# Designing a minibinder against a Sulfuriferula DUF1854 domain-containing protein

Target sequence: MLDIIQNAKAQWCYTDSEGQQHVDVVAVRAFPLSAPEQGVSIVSSAGHELQWIEDLAHLDNASQMTLATLLAQREFMPEILSINTVSSYATPSVWAVMTDKGETEFTLKGEEDIRRLTHTRLLIADSNGLQFVINDIEKLDHASRRRLDRFL

Starting binder: PSAPDRLREAADEIAEEFEDPNQIMRVVIVAVRDAVAEGRLNLPAEEIDELNFELILRALRRHDEVRQ

Co-folded model of the target and the binder:
Amino acid sequence: MLDIIQNAKAQWCYTDSEGQQHVDVVAVRAFPLSAPEQGVSIVSSAGHELQWIEDLAHLDNASQMTLATLLAQREFMPEILSINTVSSYATPSVWAVMTDKGETEFTLKGEEDIRRLTHTRLLIADSNGLQFVINDIEKLDHASRRRLDRFL
Amino acid sequence: PSAPDRLREAADEIAEEFEDPNQIMRVVIVAVRDAVAEGRLNLPAEEIDELNFELILRALRRHDEVRQ
């Protein structure tokens, strides 16, 4: 049984076999391309492997559900497909967007929360810390691109 | 420098730029995905998986070192 729970700050806390609690751990799929259902590591915020799970199917049902929730939260990064409206070109600005997870609105606190990962890919953090990605700015429709360019 | 070496440098920069371990992990994953999609990383899937895991651990360890 995996002793992992979410605290009031939405951080995942892992308690090891010696009873030590590790706050803000991450779950990492070790083989996302070749064997996505095998090899999950629970890693401390300092990059130390705390627990290796060779096969998720070997966990009890409660632990499998908890780990699936943790992995799903880690993997949640909506892709912005279009920028439908912005409330202002001065930040804070509320963006209404279409994503691969559906339509949503978020608040951009400042232009510093737009991070360029490559010449075409942007990472955008909302006011609550949720991450959105634009996978390729050159594929945005013209109106979305014009809105985006006002913040770059 | 090789594409893996450039990704290791990127992981160090990510570790210094971001505060949240989950954000660090996500940005590293995106960097690896970009390298694959752009043809900069021509390796078997298992080797890409190994590099991805290495880079995540590397970035988290670097981040912890910087914050100390």
């Amino acid at each position: 049984m995996l002793d992992i729970i979410q605290n009031a700050k939405a951080q995942w806390c892992y308690t090891d076999s010696e009873g030590q609690q590790h706050v803000d751990v991450v779950a990492v799929r070790a083989f996302p391309l070749s064997a996505p259902e095998q090899g999950v590591s629970i890693v401390s915020s300092a990059g130390h492997e705390l627990q290796w799970i060779e096969d998720l199917a070997h966990l009890d049902n409660a632990s499998q559900m908890t780990l699936a929730t943790l992995l799903a939260q880690r993997e949640f990064m909506p892709e912005i497909l279009s920028i439908n409206t912005v409330s202002s070109y001065a930040t804070p600005s509320v963006w209404a967007v279409m994503t691969d997870k559906g339509e949503t609105e978020f608040t951009l606190k400042g232009e510093e929360d737009i991070r360029r990962l490559t010449h075409t890919r942007l990472l955008i953090a909302d006011s609550n810390g949720l991450q959105f990605v634009i996978n390729d700015i050159e594929k945005l429709d013209h109106a979305s691109r014009r809105r985006l360019d006002r913040f770059l | 420098p090789s594409a893996p070496d450039r990704l290791r440098e990127a992981a160090d920069e990510i570790a210094e730029e971001f505060e949240d371990p989950n954000q660090i992990m996500r940005v590293v994953i995106v960097a690896v995905r970009d390298a694959v999609a752009e043809g900069r990383l021509n390796l078997p899937a298992e080797e890409i998986d190994e590099l991805n895991f290495e880079l995540i651990l590397r970035a988290l360890r670097r981040h912890d070192e910087v914050r100390q």

All structures and binding effects here are model predictions, and experiments might show otherwise.

## The binder's second helix and preceding loop

The first candidate carried the swaps R26F and A45D. Binder R26 had hydrogen-bonded to the backbone of target Q73 and R74 and rested on M77, while A45 touched target L33. Against the starting design, the variant was predicted to bind far tighter, and it became the template, the best design so far. F26 kept the M77 contact without the hydrogen bonds, and D45 reached target S34 as well as L33. An aromatic ring may suit the nonpolar methionine, though either swap could have supplied the gain.

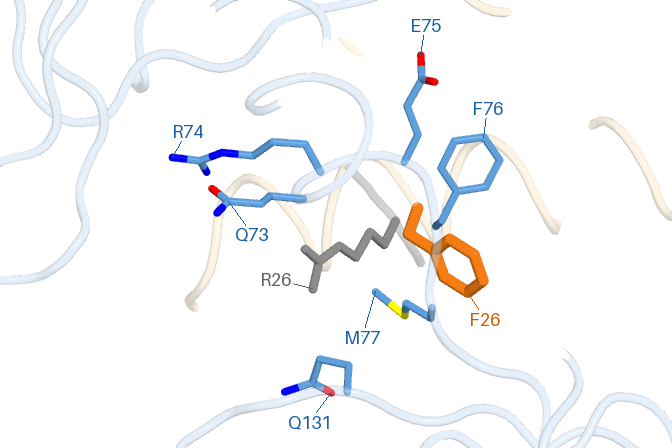
R26F near target Q73, R74, F76 and M77, with the old side chain gray, the new one orange and target residues blue. Throughout, dashed lines are the polar contacts of just the one model drawn; a bond that most other predictions lack is treated as absent in the text.

A31L and R33E replaced binder residues with no steady target contact. The predicted binding call was a gain, and both entered the template. L31 lay against target L117, plausibly burying more hydrophobic surface, while E33 still had no steady partner. Elsewhere, binder E13 formed a salt bridge with target R115, and binder D34 lost one with target R121.

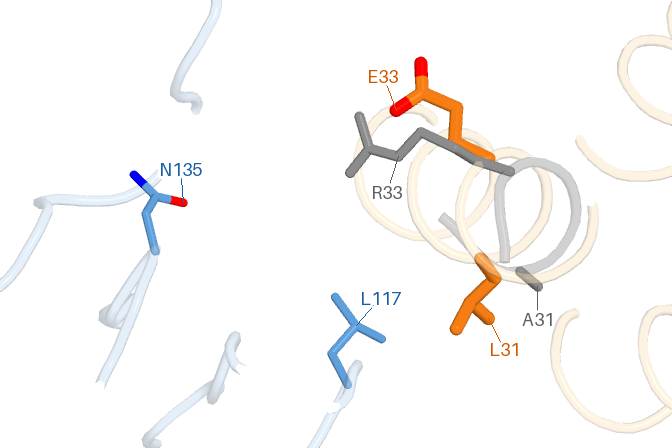
A31L and R33E, with target L117 and N135.

Next came F18M and D20E, in the loop. Binder F18 had touched target L123 and Q131, and D20 sat near the like-charged target D24. The modelled consequence for complex formation was a gain, so both were carried forward. The new residues kept the same neighbors, and binder I14 now met target R115. Flexible methionine may have fitted more easily, but the contacts left the cause unclear.

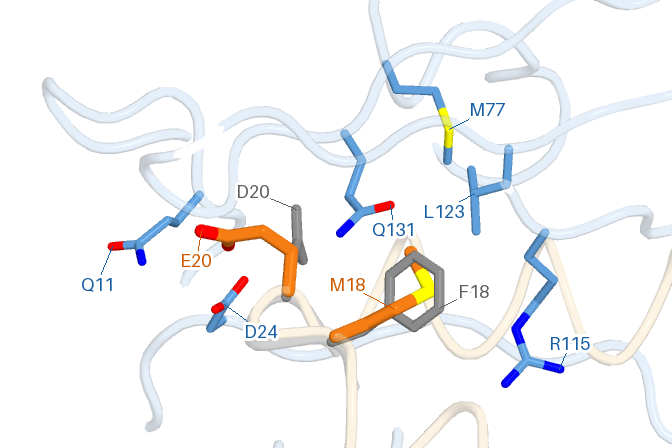
F18M and D20E, with target D24, R115, L123 and Q131.

## The target's strands and nearby loops

Q23P and F53L were paired. Binder Q23 had hydrogen-bonded to the backbone of target F76 and touched F76, M77 and Q131; F53 covered target V28, A30, S41 and E49. Introduced into the binder, the swaps severely compromised predicted affinity, and no reliable complex emerged. Proline cannot make glutamine's side-chain hydrogen bond, and leucine covers less surface than phenylalanine, so either could have been responsible.

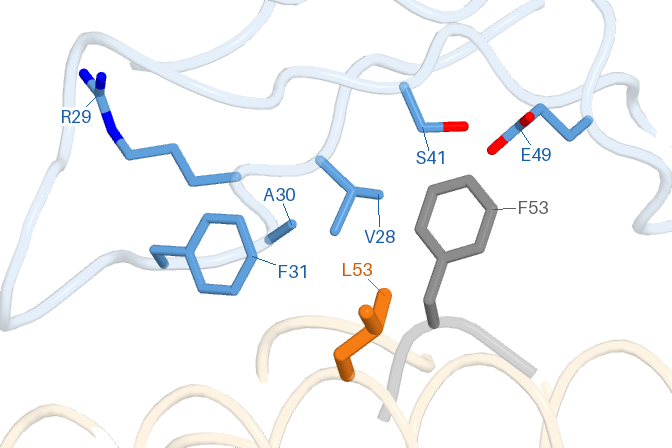
F53L, with target V28, A30, S41 and E49.

P21L and L60I altered binder contacts with target D24 and S45, and with target G47, respectively. Relative to the template, the variant was predicted to bind far more weakly. L21 touched target V26 and S45, and I60 touched S45 and G47. Proline may have steadied the start of helix 2, and beta-branched isoleucine may have suited helix 3 less well.

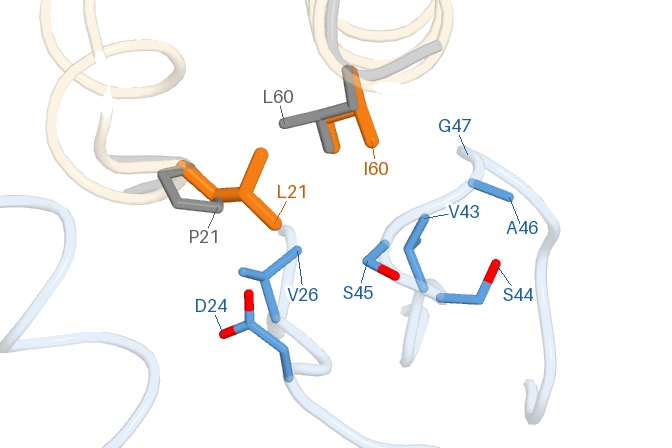
P21L and L60I, with target D24, V26, S45 and G47.

## The target loop from F31 to S34

Another candidate combined D49V and L57D. Binder D49 had nestled against target F31, P32 and L33, hydrogen-bonding to the backbone of L33 and S34 and to the S34 side chain; L57 rested on target V43 and E49. The computed binding call was a large loss, with no dependable placement of the binder. Valine lacks the carboxylate for those bonds, and D57 probably put a charge near the target's acidic E49.

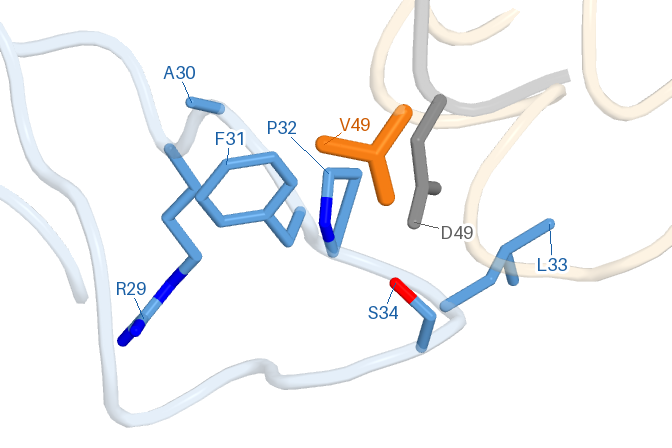
D49V, overlaid on the earlier design's pose, with target F31 through S34.

D49L came with L60M, at the binder's contact with target G47. The predicted effect on complex formation was a large loss, and the binder's position became uncertain. Leucine resembles aspartate in shape but cannot accept its hydrogen bonds, suggesting that shape alone was insufficient, although M60 may have contributed.

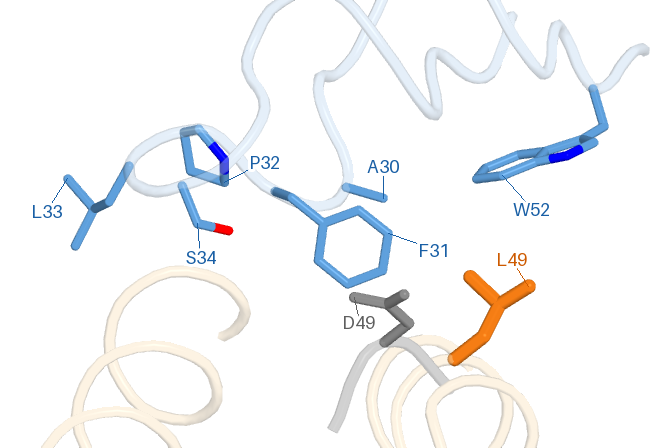
D49L, with target F31, P32, L33 and S34.

D49I was paired with D64E, where binder D64 had touched target A46. These swaps left the expected affinity badly compromised, again without a trustworthy complex. Despite the loop's hydrophobic side chains, its backbone NH groups probably needed a polar partner.

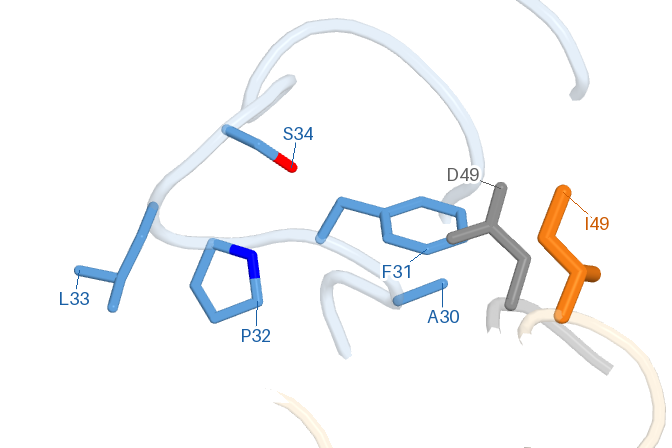
D49I beside target A30 through S34.

## Around target L117, T118 and R121

D34E and H63Y changed a binder residue resting on target T118 and one grazing target S45. Compared with the template, the variant was predicted to bind more weakly. E34 had no steady contact, while Y63 settled against S45. The shorter acid may have fitted better, or the bulky tyrosine may have been awkward.

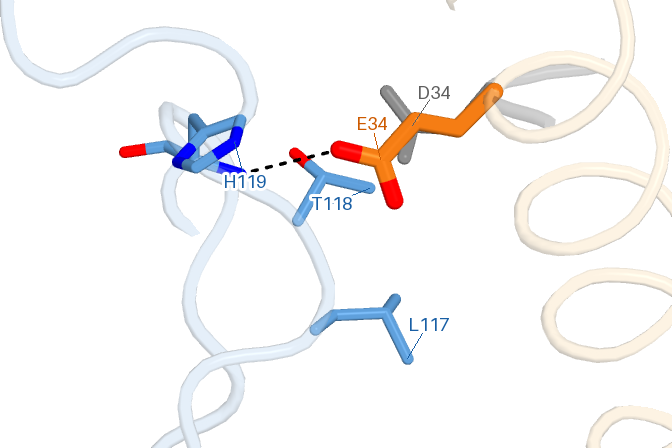
D34E, with target L117, T118 and H119.

V30D and D49K replaced the binder valine against target R121 and the aspartate bonded to target L33 and S34. The modelled call was a large loss, with no credible binding arrangement. Lysine, like the hydrophobic replacements, could not accept the loop's hydrogen bonds, which may have outweighed any attraction between D30 and R121.

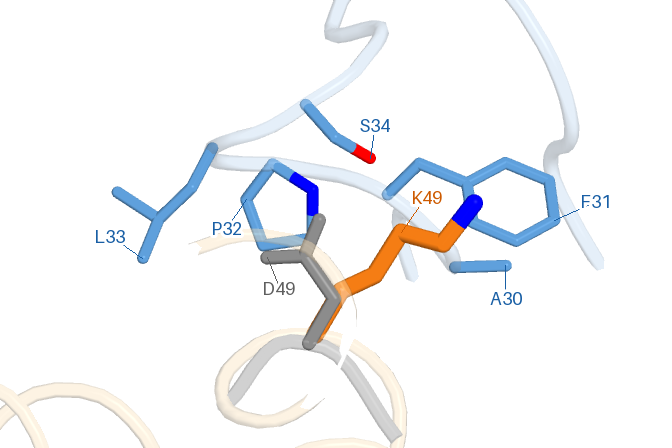
D49K, superposed on the earlier design's pose, with target F31 through S34.

P21Y and L31S changed the binder's contacts with target D24 and S45, and with target L117. For complex formation, the prediction was a large loss, and the binder could not be placed reliably. Serine offers L117 little nonpolar surface, while tyrosine, like leucine earlier, may have unsettled the start of helix 2.

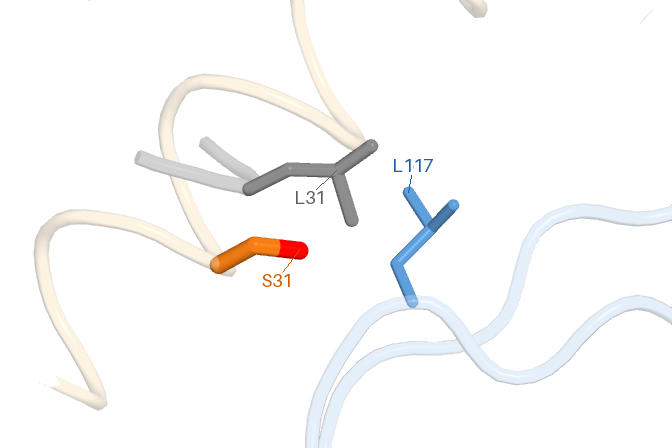
L31S, overlaid on the earlier design's pose, with target L117.

## Around target R115, F76 and G47

E13R and L57Q replaced the binder glutamate paired with target R115 and the leucine on target V43 and E49. Together they sharply reduced computed affinity. R13 had no steady contact, and Q57 traded leucine's packing for a hydrogen bond to the backbone of target G47. Repulsion from R115 was one plausible cause; another, consistent with L57D, was a polar side chain beside V43.

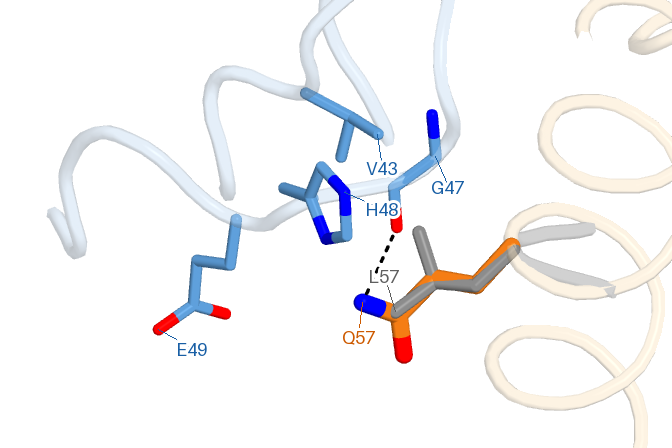
L57Q, with target V43, G47, H48 and E49.

Q23K and E46G altered the binder's hydrogen bond to target F76 and its contact with target S34. Against the template, the variant was expected to bind far more weakly, and no convincing complex formed. Lysine, like proline, may have failed to reproduce glutamine's fit, and glycine could have loosened helix 3.

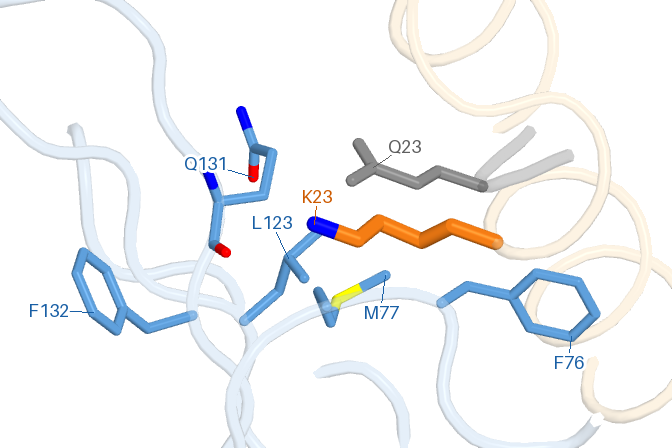
Q23K, superposed on the earlier design's pose, with target F76, M77 and Q131.

L60A and D64E changed the binder residues against target G47 and A46. The predicted call was a large loss. A60 only brushed target S45 through G47, while E64 kept the A46 contact. Together with the isoleucine and methionine candidates, this suggested a close fit for leucine, though none changed it alone.

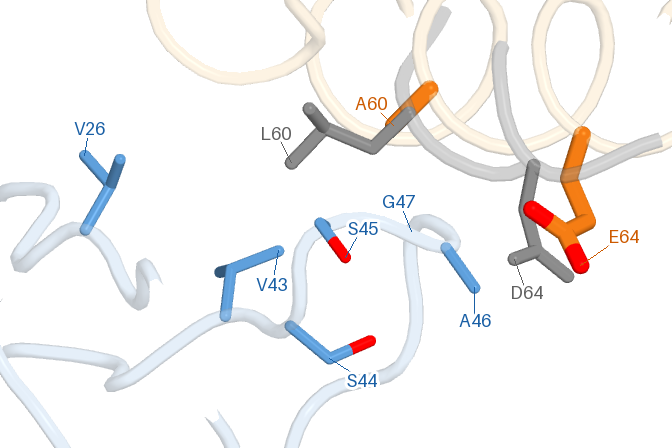
L60A and D64E, with target S45, A46 and G47.

D64E was then paired with L31R, at the binder's contact with target L117. The modelled consequence was a large loss in binding. R31 still touched L117 and hydrogen-bonded to its backbone, and E64 stayed on target A46, but binder E13 lost its salt bridge to target R115. As with serine, a polar residue may have suited L117 poorly, although D64E could not be excluded.

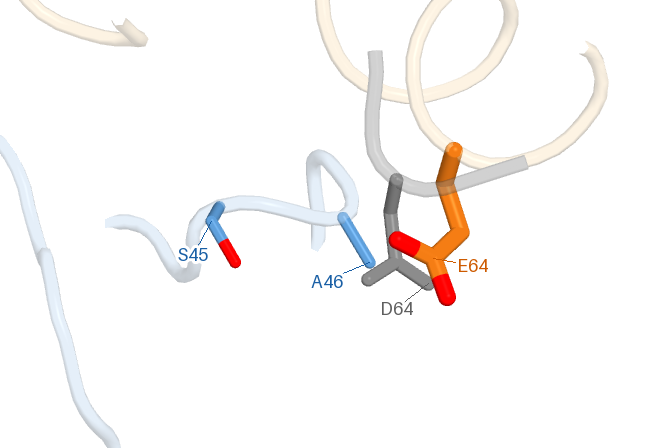
D64E, with target S45 and A46.

E17Y and R61V replaced a binder glutamate salt-bridged to target R115 and an arginine skimming target A46 and G47. Predicted affinity was roughly conserved, and the template stayed. Y17 lay against target R115 and Q131, and V61 against G47, while binder E13 and I14 lost contact with R115. New packing may have offset the missing salt bridges.

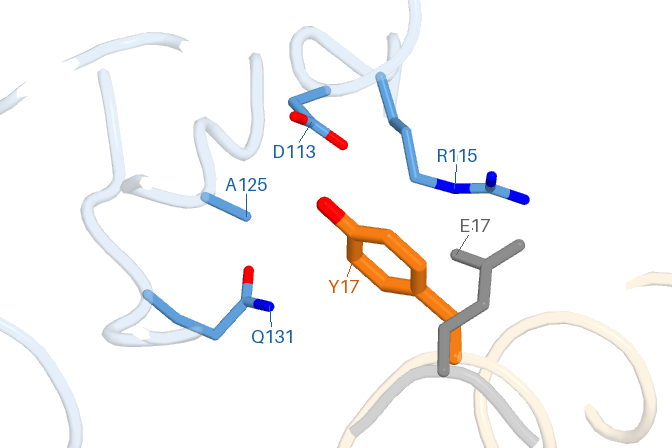
E17Y, with target D113, R115, A125 and Q131.

## What the target wants from a binder

The best design carried R26F, A45D, A31L, R33E, F18M and D20E. It had a confidently modelled interface and was predicted to bind far better than the start.

Final binder: PSAPDRLREAADEIAEEMEEPNQIMFVVIVLVEDAVAEGRLNLPDEEIDELNFELILRALRRHDEVRQ

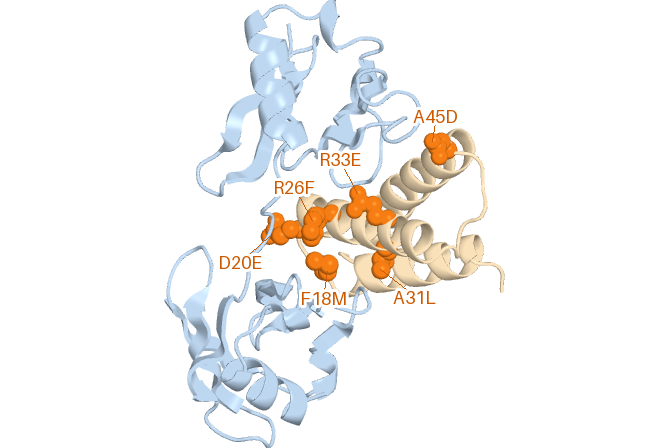
The final complex, with the target pale blue, the binder pale orange and side chains differing from the start as orange spheres.

Because swaps came in pairs, preferences at single positions remain inferences. The predictions most consistently favored binder D49, whose carboxylate met the target's L33 and S34 loop; every candidate replacing it lost a reliable complex. They also favored binder Q23 against the backbone of target F76, and P21 at the start of helix 2.

Around these, the predictions favored nonpolar binder side chains: F26 on target F76 and M77, L31 on L117, M18 on L123, F53 on V28, L57 on V43 and L60 on G47. Acidic binder residues at 13 and 17 complemented target R115, although a candidate with Y17 fared comparably.

The predictions argued against hydrophobic or positive residues at binder position 49, polar ones at 31 and 57, and probably D64E. An added polar contact was no guarantee: the salt bridge from binder D34 to target R121 returned in several candidates predicted to bind far more weakly.